# Designing a minibinder against a PepSY domain-containing protein

A histidine on one of the target's strands marks this binding site, with a helix bearing an arginine and a phenylalanine to one side and a methionine-rich surface to the other. The target is a PepSY domain-containing protein from *Ferroacidibacillus organovorans*, and the binder is a helical protein of 68 residues. All structures and binding effects here are computed, and none has been tested by experiment.

Target sequence: MQNTSRAKRTLLHMAASISAIAVLSATTALPSFAETERHVHFGREHHVTESSVQVPQESVNQAMQAARDAFNRVLAPFARITPEAAKASALKEVKGSQVQEITLHVMRQNLVYIALLTKPDARYMVIIDAGNGKILGMRQMHMKHHTKHF

Starting binder: QDFFLLILDALEAGNPPFRKLQEALETGDRERFREAVDELAKNVDPEDREDFEDAAFDLFELYAEISR

The predicted pose of the binder on its target:
């Protein structure tokens, strides 16, 4: 529990930064979240270490999910293969796995599906071309009990 | 949520703290990528830094596999 809580704090710190930018990018580039800091009246102490407004992690997570959903909704018409076809390609690449998640992403301006696949003791990330279903990359992700491999 | 997806989301959103990382990915410059990762890792608890770095370099290697 303590290690999980520390990991959540680390992710929260980075996620708060990411979430503000991601929401702005997904919602038409208006600086809506930045207005909260703007209304904090920037003429205060010259060393401000934190905003006077704190956002609960669950609200940050909801904002991030909404931005992801909007991103995928806008990009879906550009994909020439379905999520189902991309999932099938991923499962063919990593036999005996289960697809935990598959979503649209942009990597080097390429529209791709990224599939997170799991086995009981392994996790894989598979990158699929959203235009033709070709596997562009696959990598077994590091897990804690695999770290002794080094 | 995995550091890998968190980093990727930040890059796709154009998150300013990740700008140096994005530039290194676009050029495939591993040394510049390492420098950007080290800078970002300052915001990561020491016990989580190895997992963060592993995820970042997994992303770097996957980016390198995508040719255009």
């Amino acid at each position: 529990m303590q290690n999980t809580s520390r990991a959540k704090r680390t992710l929260l710190h980075m996620a708060a930064s990411i979430s503000a930018i991601a929401v702005l990018s997904a919602t038409t580039a208006l600086p809506s979240f930045a207005e909260t800091e703007r209304h904090v009246h920037f003429g205060r102490e010259h060393h401000v270490t934190e905003s006077s407004v704190q956002v609960p992690q669950e609200s940050v997570n909801q904002a991030m999910q909404a931005a992801r959903d909007a991103f995928n909704r806008v990009l879906a018409p550009f994909a020439r293969i379905t999520p189902e076809a991309a999932k099938a390609s991923a499962l063919k690449e990593v036999k005996g796995s289960q697809v935990q998640e598959i979503t649209l992403h942009v990597m080097r301006q390429n529209l791709v599906y990224i599939a997170l696949l799991t086995k009981p003791d392994a996790r894989y990330m598979v990158i699929i071309d959203a235009g033709n279903g070709k596997i562009l990359g696959m990598r077994q992700m590091h897990m804690k009990h695999h770290t002794k491999h080094f | 949520q995995d550091f890998f997806l968190l980093i990727l989301d930040a890059l796709e959103a154009g998150n300013p703290p990740f700008r140096k990382l994005q530039e290194a990915l676009e050029t495939g410059d591993r040394e510049r990528f390492r420098e950007a990762v080290d800078e970002l890792a300052k915001n990561v608890d020491p016990e989580d830094r190895e997992d963060f770095e592993d995820a970042a370099f997994d992303l770097f290697e996957l980016y390198a596999e995508i040719s255009r």

Each mutant makes one swap in the best design so far and is compared with it. Only swaps with a predicted gain are carried forward.

## The first helix and a position on the fourth

What does phenylalanine in place of Leu6 do in the binder's first helix? The modelled interaction is about unchanged. Leucine rests against the target's Leu11, and the ring adds Met14 as the binder shifts. This extra nonpolar contact brings no apparent benefit, and Leu6 stays.

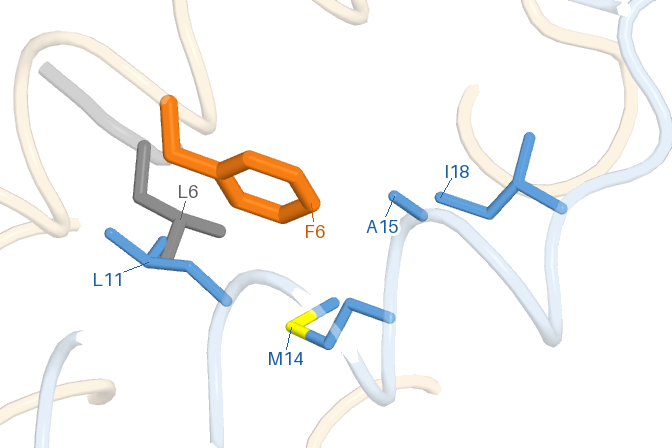
Phenylalanine (orange) in place of the binder's Leu6 (gray), with the target's Leu11, Met14, Ala15 and Ile18 in blue. In every panel, a dashed line is a polar contact in that particular model; some don't hold up in repeat predictions, and the text doesn't count them.

How does phenylalanine in place of Ala13 fare, further along that helix? The modelled interaction gets stronger. Alanine touches the target's Ile21, whereas in the shifted complex the ring lies against Ala67, Arg68 and Phe71. It probably suits this helical patch because it can cover both another ring and the hydrocarbon stem of an arginine. The binder's Phe3 and Leu6 let go of the target's Leu11. This mutant becomes the best design so far.

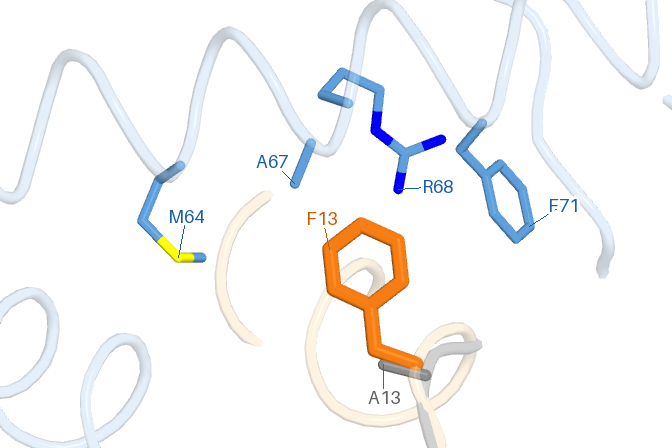
Phenylalanine in place of the binder's Ala13, near the target's Ala67, Arg68 and Phe71, with the old binder laid onto the new pose.

Does glutamine in place of Ala64, in the binder's fourth helix, make a difference? The prediction hardly moves. Neither side chain keeps a steady contact with the target, so the amide has no evident partner. Ala64 is retained.

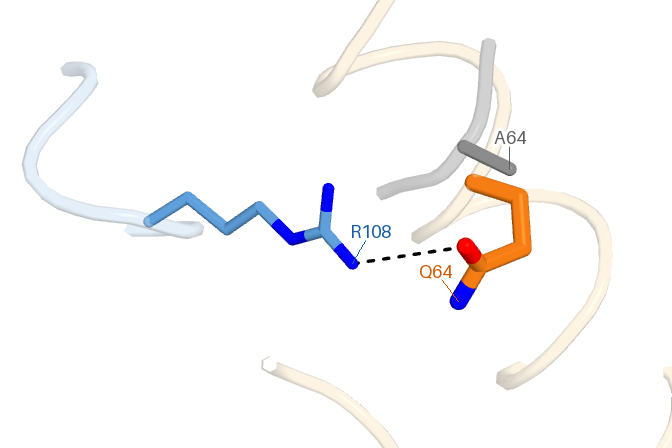
Glutamine in place of the binder's Ala64, shown with the target's Arg108.

What follows from tyrosine in place of the binder's Glu12? There is a predicted loss. This first-helix glutamate forms a salt bridge with the target's Arg68, hydrogen-bonds to His105 and the backbone of Val106, and lies against Phe71. Tyrosine touches Arg68 and Phe71 and finds hydrogen bonds to Asn72, but these apparently cannot replace the charge pair and the links to the strand.

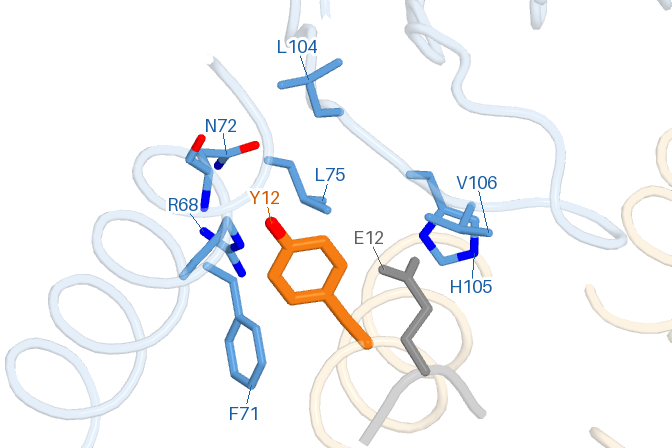
Tyrosine in place of the binder's Glu12, among the target's Arg68, Phe71, Asn72, His105 and Val106.

And tryptophan in place of Phe3, at the start of the binder's first helix? Predicted binding stays much the same. Phenylalanine contacts the target's Ala20, while tryptophan only grazes Ala15. The larger ring seems to find no pocket to fill.

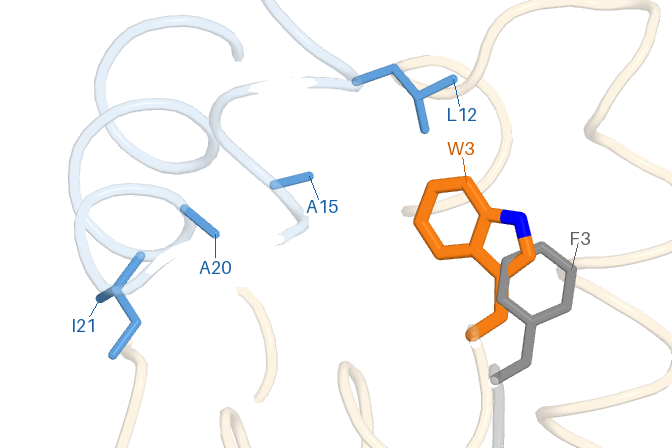
Tryptophan in place of the binder's Phe3, with the target's Leu12, Ala15, Ala20 and Ile21.

What about glutamine in place of the binder's Glu12? The modelled interaction weakens. Glutamine still lies against the target's Phe71 and His105, but the Arg68 salt bridge and both hydrogen bonds disappear. Since the two side chains are nearly the same size, the likely cause is the missing charged carboxylate.

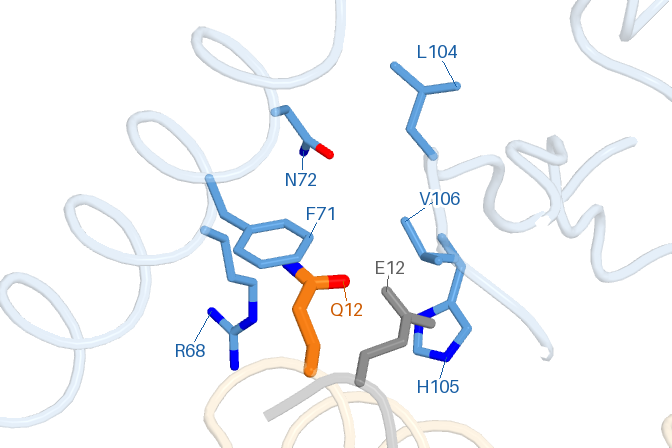
Glutamine in place of the binder's Glu12, near the target's Arg68, Phe71, His105 and Val106.

## The loops and the surroundings of the target's His105

What happens with arginine in place of Asp45, in the loop before the binder's fourth helix? Neither a gain nor a loss is predicted. Aspartate brushes the target's Ala16 and Ser19, and arginine brushes Ala26, Thr27 and Leu30. With no charged partner for either, the reversal of charge plausibly matters little.

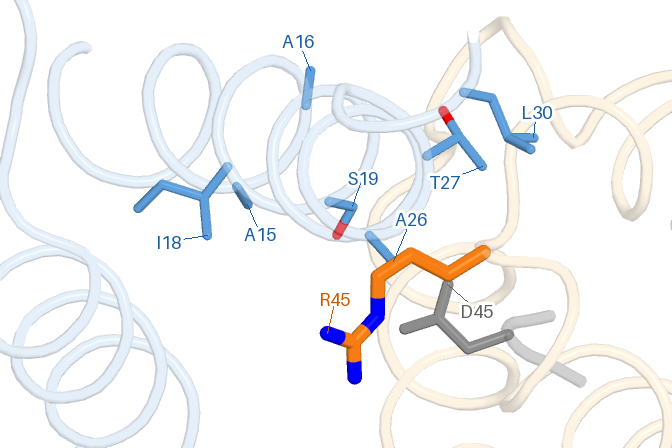
Arginine in place of the binder's Asp45, with the target's Ala16, Ser19, Ala26, Thr27 and Leu30.

How does the first helix respond to tyrosine in place of the binder's Leu8? The predicted loss is large. Leucine sits against the target's His105 and Ile114. Tyrosine keeps both and adds Met107, but the binder shifts and its Glu12 no longer rests against Val106. The contacts alone do not explain so steep a drop, though a rigid ring with a polar tip may fit poorly against these strands.

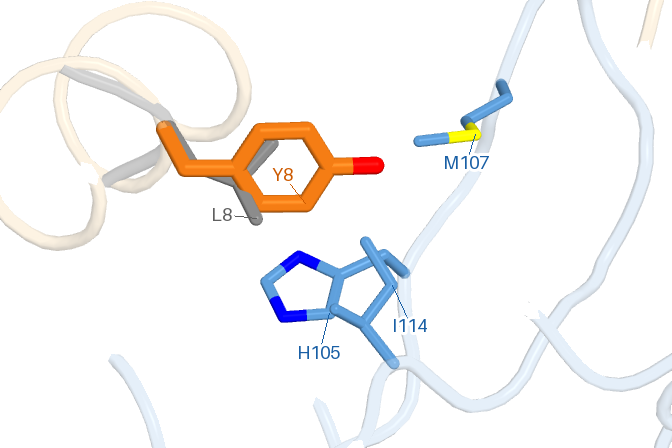
Tyrosine in place of the binder's Leu8, beside the target's His105, Met107 and Ile114, with the old binder laid onto the new pose.

Where does valine in place of the binder's Glu12 lead? It leads to a weaker modelled interaction. Of glutamate's partners on the target, only Phe71 remains, since valine's side chain can form neither a salt bridge nor a hydrogen bond. The binder's neighbouring Phe13 also loses its hold on the target's Arg68 and Phe71, suggesting that position 12 helps seat this end of the helix.

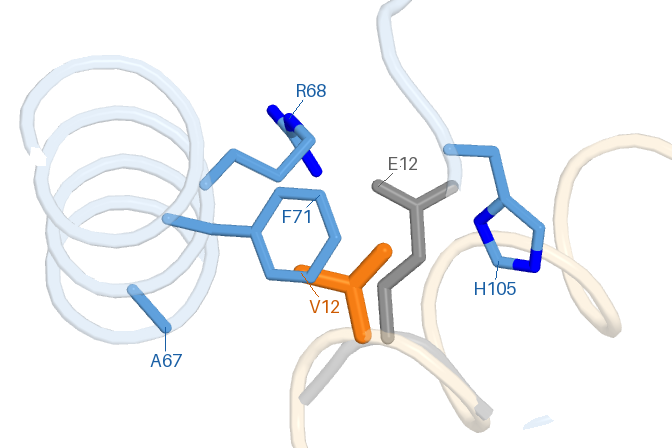
Valine in place of the binder's Glu12, with the target's Ala67, Arg68, Phe71 and His105 and the old binder laid onto the new pose.

What comes of tyrosine in place of Gln1, at the binder's very tip? The result is a predicted loss. Neither residue contacts the target steadily, so there is no local explanation. In the shifted complex, however, the binder's Glu65 loses its touch on the target's Gly137 and its hydrogen bond to the Met138 backbone, so the cost may be indirect.

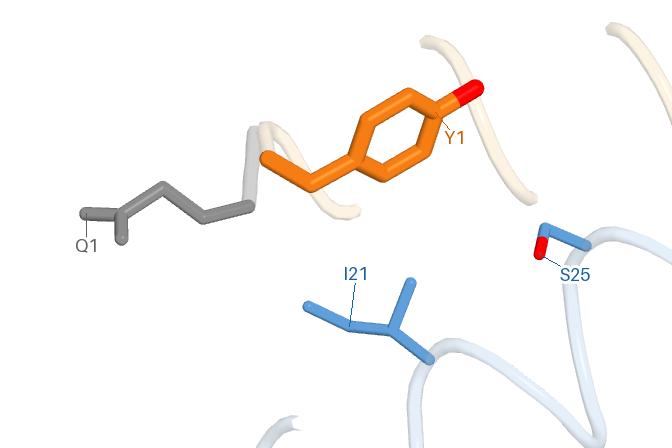
Tyrosine in place of the binder's Gln1, shown with the target's Ile21 and Ser25.

Does alanine in place of Pro16, in the loop after the binder's first helix, change anything? The modelled interaction holds roughly level. Proline skims the target's Thr28 and alanine skims Ile21. Neither contributes much surface, and proline's rigidity appears dispensable.

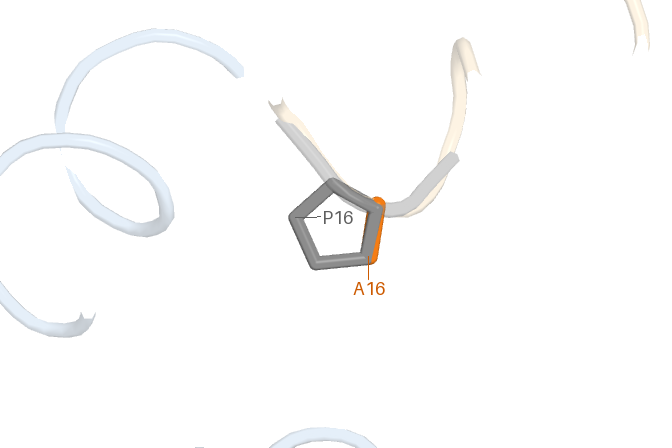
Alanine in place of the binder's Pro16, with the old binder laid onto the new pose and no target residue close enough to draw.

What is the effect of histidine in place of Leu25, in the binder's second helix? The modelled interaction gets much weaker. The backbone of Leu25 hydrogen-bonds to the target's Arg108, while histidine makes only glancing contact with that residue. Both amino acids offer the same backbone atoms, so leucine's side chain may be needed to hold them in position, perhaps by packing within the binder.

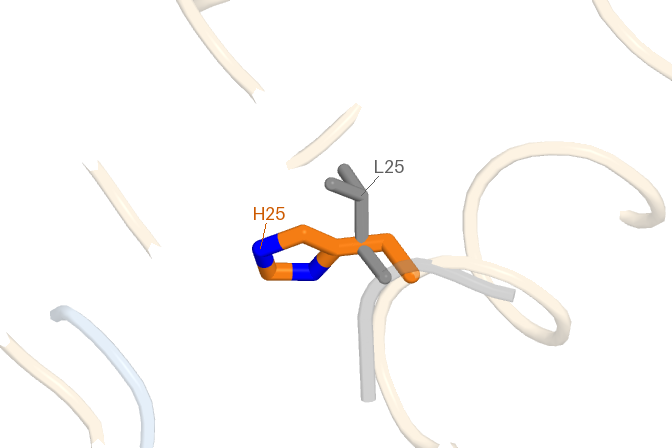
Histidine in place of the binder's Leu25, with the old binder laid onto the new pose and no target residue near enough to show.

How does aspartate in place of the binder's Glu12 compare? It comes out about even in the prediction. The shorter acid gives up the target's Val106 but keeps the salt bridge to Arg68, the hydrogen bond to His105 and the contact with Phe71. Set beside tyrosine, glutamine and valine, this suggests that the carboxylate matters more than its reach. The best design so far keeps Glu12.

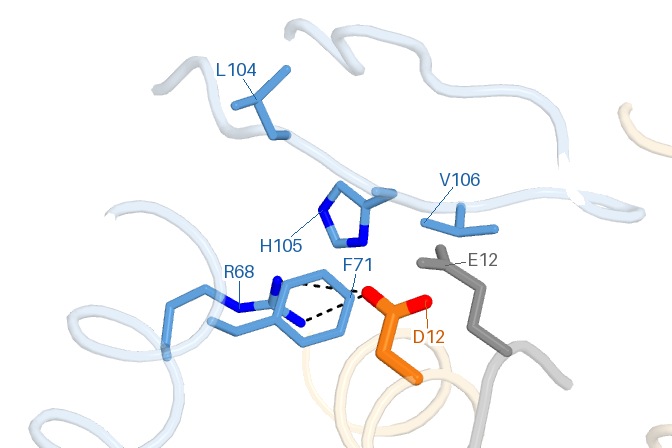
Aspartate in place of the binder's Glu12, among the target's Arg68, Phe71, His105 and Val106.

## The target's strands and their margins

What does alanine in place of Leu59 do in the binder's fourth helix? It weakens the modelled interaction. Leucine has only a light touch on the target's Met107, and alanine has no steady contact. The binder's Asp58 also loses its packing against the target's Arg139, and its Leu62 draws away from Gly137 and Met138. Leu59 may therefore act mainly as a support for its neighbours.

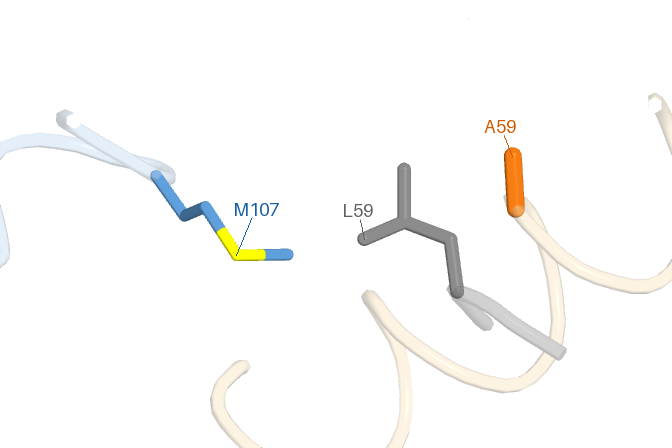
Alanine in place of the binder's Leu59, shown with the target's Met107.

And histidine in place of Asn15, in the loop following the binder's first helix? Little changes in predicted binding. Asparagine has no lasting partner at this stage, and histidine merely grazes the target's Ile18, as might be expected at the rim of an interface.

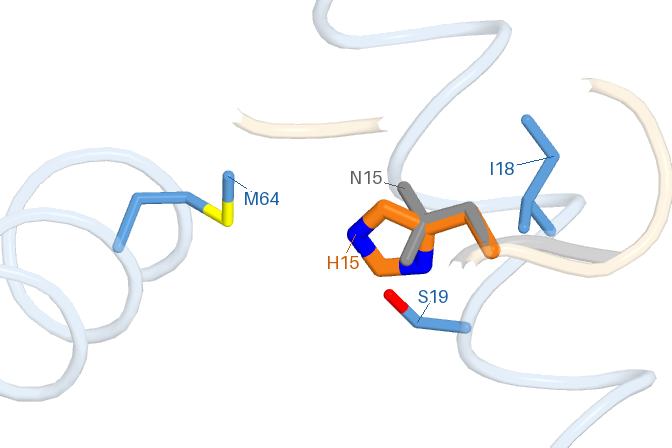
Histidine in place of the binder's Asn15, near the target's Ile18, Ser19 and Met64, with the old binder laid onto the new pose.

What results from phenylalanine in place of Leu5, in the binder's first helix? This swap brings a predicted gain. Leucine only loosely meets the target's Glu101, His105, Ile114 and Met125, whereas phenylalanine settles against Glu101, Ile114 and Met125. The broader ring probably fills space over the strands that leucine leaves open. The mutant, carrying both Phe5 and Phe13, is now the best design so far.

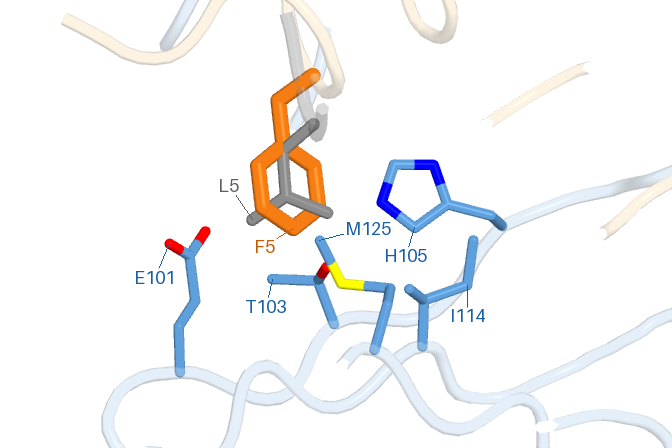
Phenylalanine in place of the binder's Leu5, with the target's Glu101, Thr103, His105, Ile114 and Met125.

How does glutamate in place of Asp58 fare in the binder's fourth helix? The modelled interaction weakens sharply. Aspartate forms a salt bridge with the target's Arg139, lies against Met141 and hydrogen-bonds to both the side chain and backbone of His142. Glutamate makes only faint contact with all three, and the binder's Phe4, Phe5 and Asp51 each lose an interaction too. The charge is unchanged, so the extra methylene probably carries the carboxylate out of position.

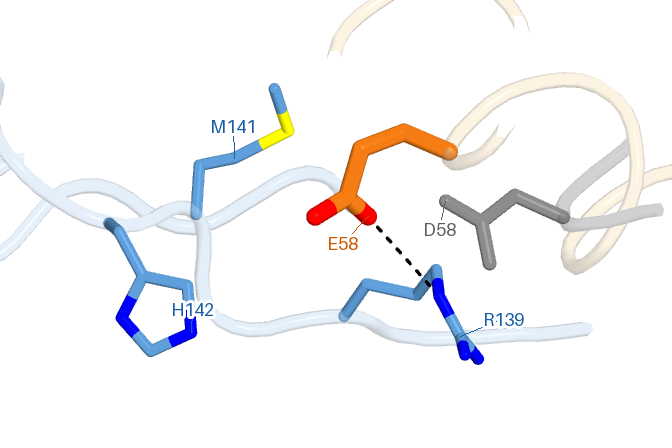
Glutamate in place of the binder's Asp58, beside the target's Arg139, Met141 and His142.

## Beside the target's Arg108 and Arg68

What about tryptophan in place of Tyr63, in the binder's fourth helix? The modelled interaction is essentially the same. Both rings lie against the target's Met107 and Arg108, and the binder stays put. Either aromatic seems adequate, and Tyr63 remains.

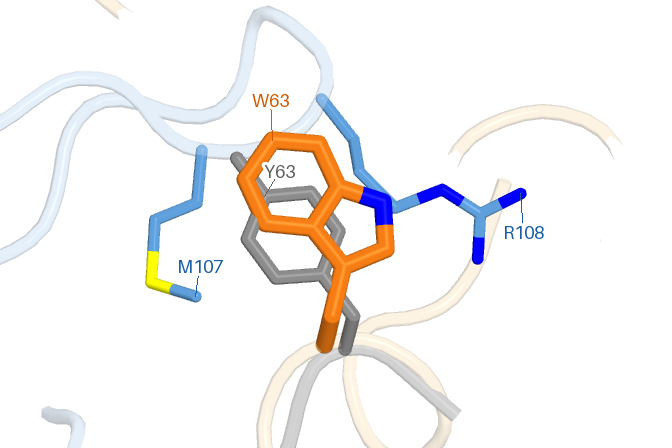
Tryptophan in place of the binder's Tyr63, against the target's Met107 and Arg108, with the old binder laid onto the new pose.

Does asparagine in place of Asp9, in the binder's first helix, alter the picture? No appreciable change is predicted. The salt bridge with the target's Arg68 becomes a hydrogen bond. The binder's Glu12 still offers that arginine a negative charge, which may be why a neutral partner suffices here. Asp9 stays.

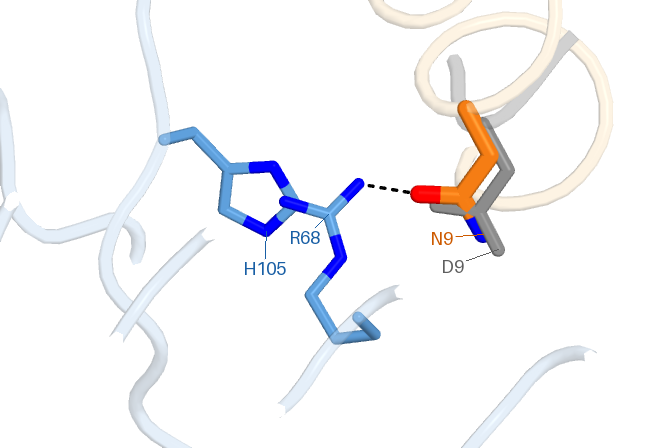
Asparagine in place of the binder's Asp9, near the target's Arg68 and His105.

## The interface as a whole

The best design overall has phenylalanine in place of both Leu5 and Ala13. It shows a large predicted gain over the starting binder, and its interface is modelled with confidence.

Final binder: QDFFFLILDALEFGNPPFRKLQEALETGDRERFREAVDELAKNVDPEDREDFEDAAFDLFELYAEISR

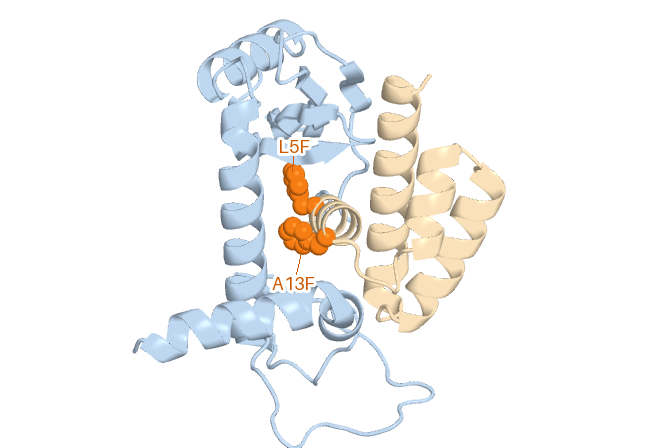
The whole final complex, with the target in pale blue, the binder in pale orange and the side chains that differ from the start as orange spheres.

The predictions favor a binder that grips this target with its first and fourth helices. On the first, they favor phenylalanine at position 5, over the target's Ile114 and Met125, and at position 13, against Ala67, Arg68 and Phe71. Position 12 calls for an acid of either length to engage the target's Arg68 and His105, while position 9 tolerates a neutral amide. Position 8 does far better with leucine than tyrosine.

On the fourth helix, the predictions favor aspartate specifically at position 58, facing the target's Arg139 and His142, and accept tyrosine or tryptophan at position 63. The binder's Phe4, Leu62 and Ile66 also cover nonpolar target surface, though no swap tests them. Leu25 and Leu59 appear worth keeping as supports.

The changes to avoid, according to the models, are removing the charge at binder position 12, lengthening Asp58, shrinking Leu59, and placing histidine at 25 or tyrosine at 8 or 1. Swaps at the other loosely attached edge positions make little predicted difference. Added bulk seems to pay only where the target offers a matching surface.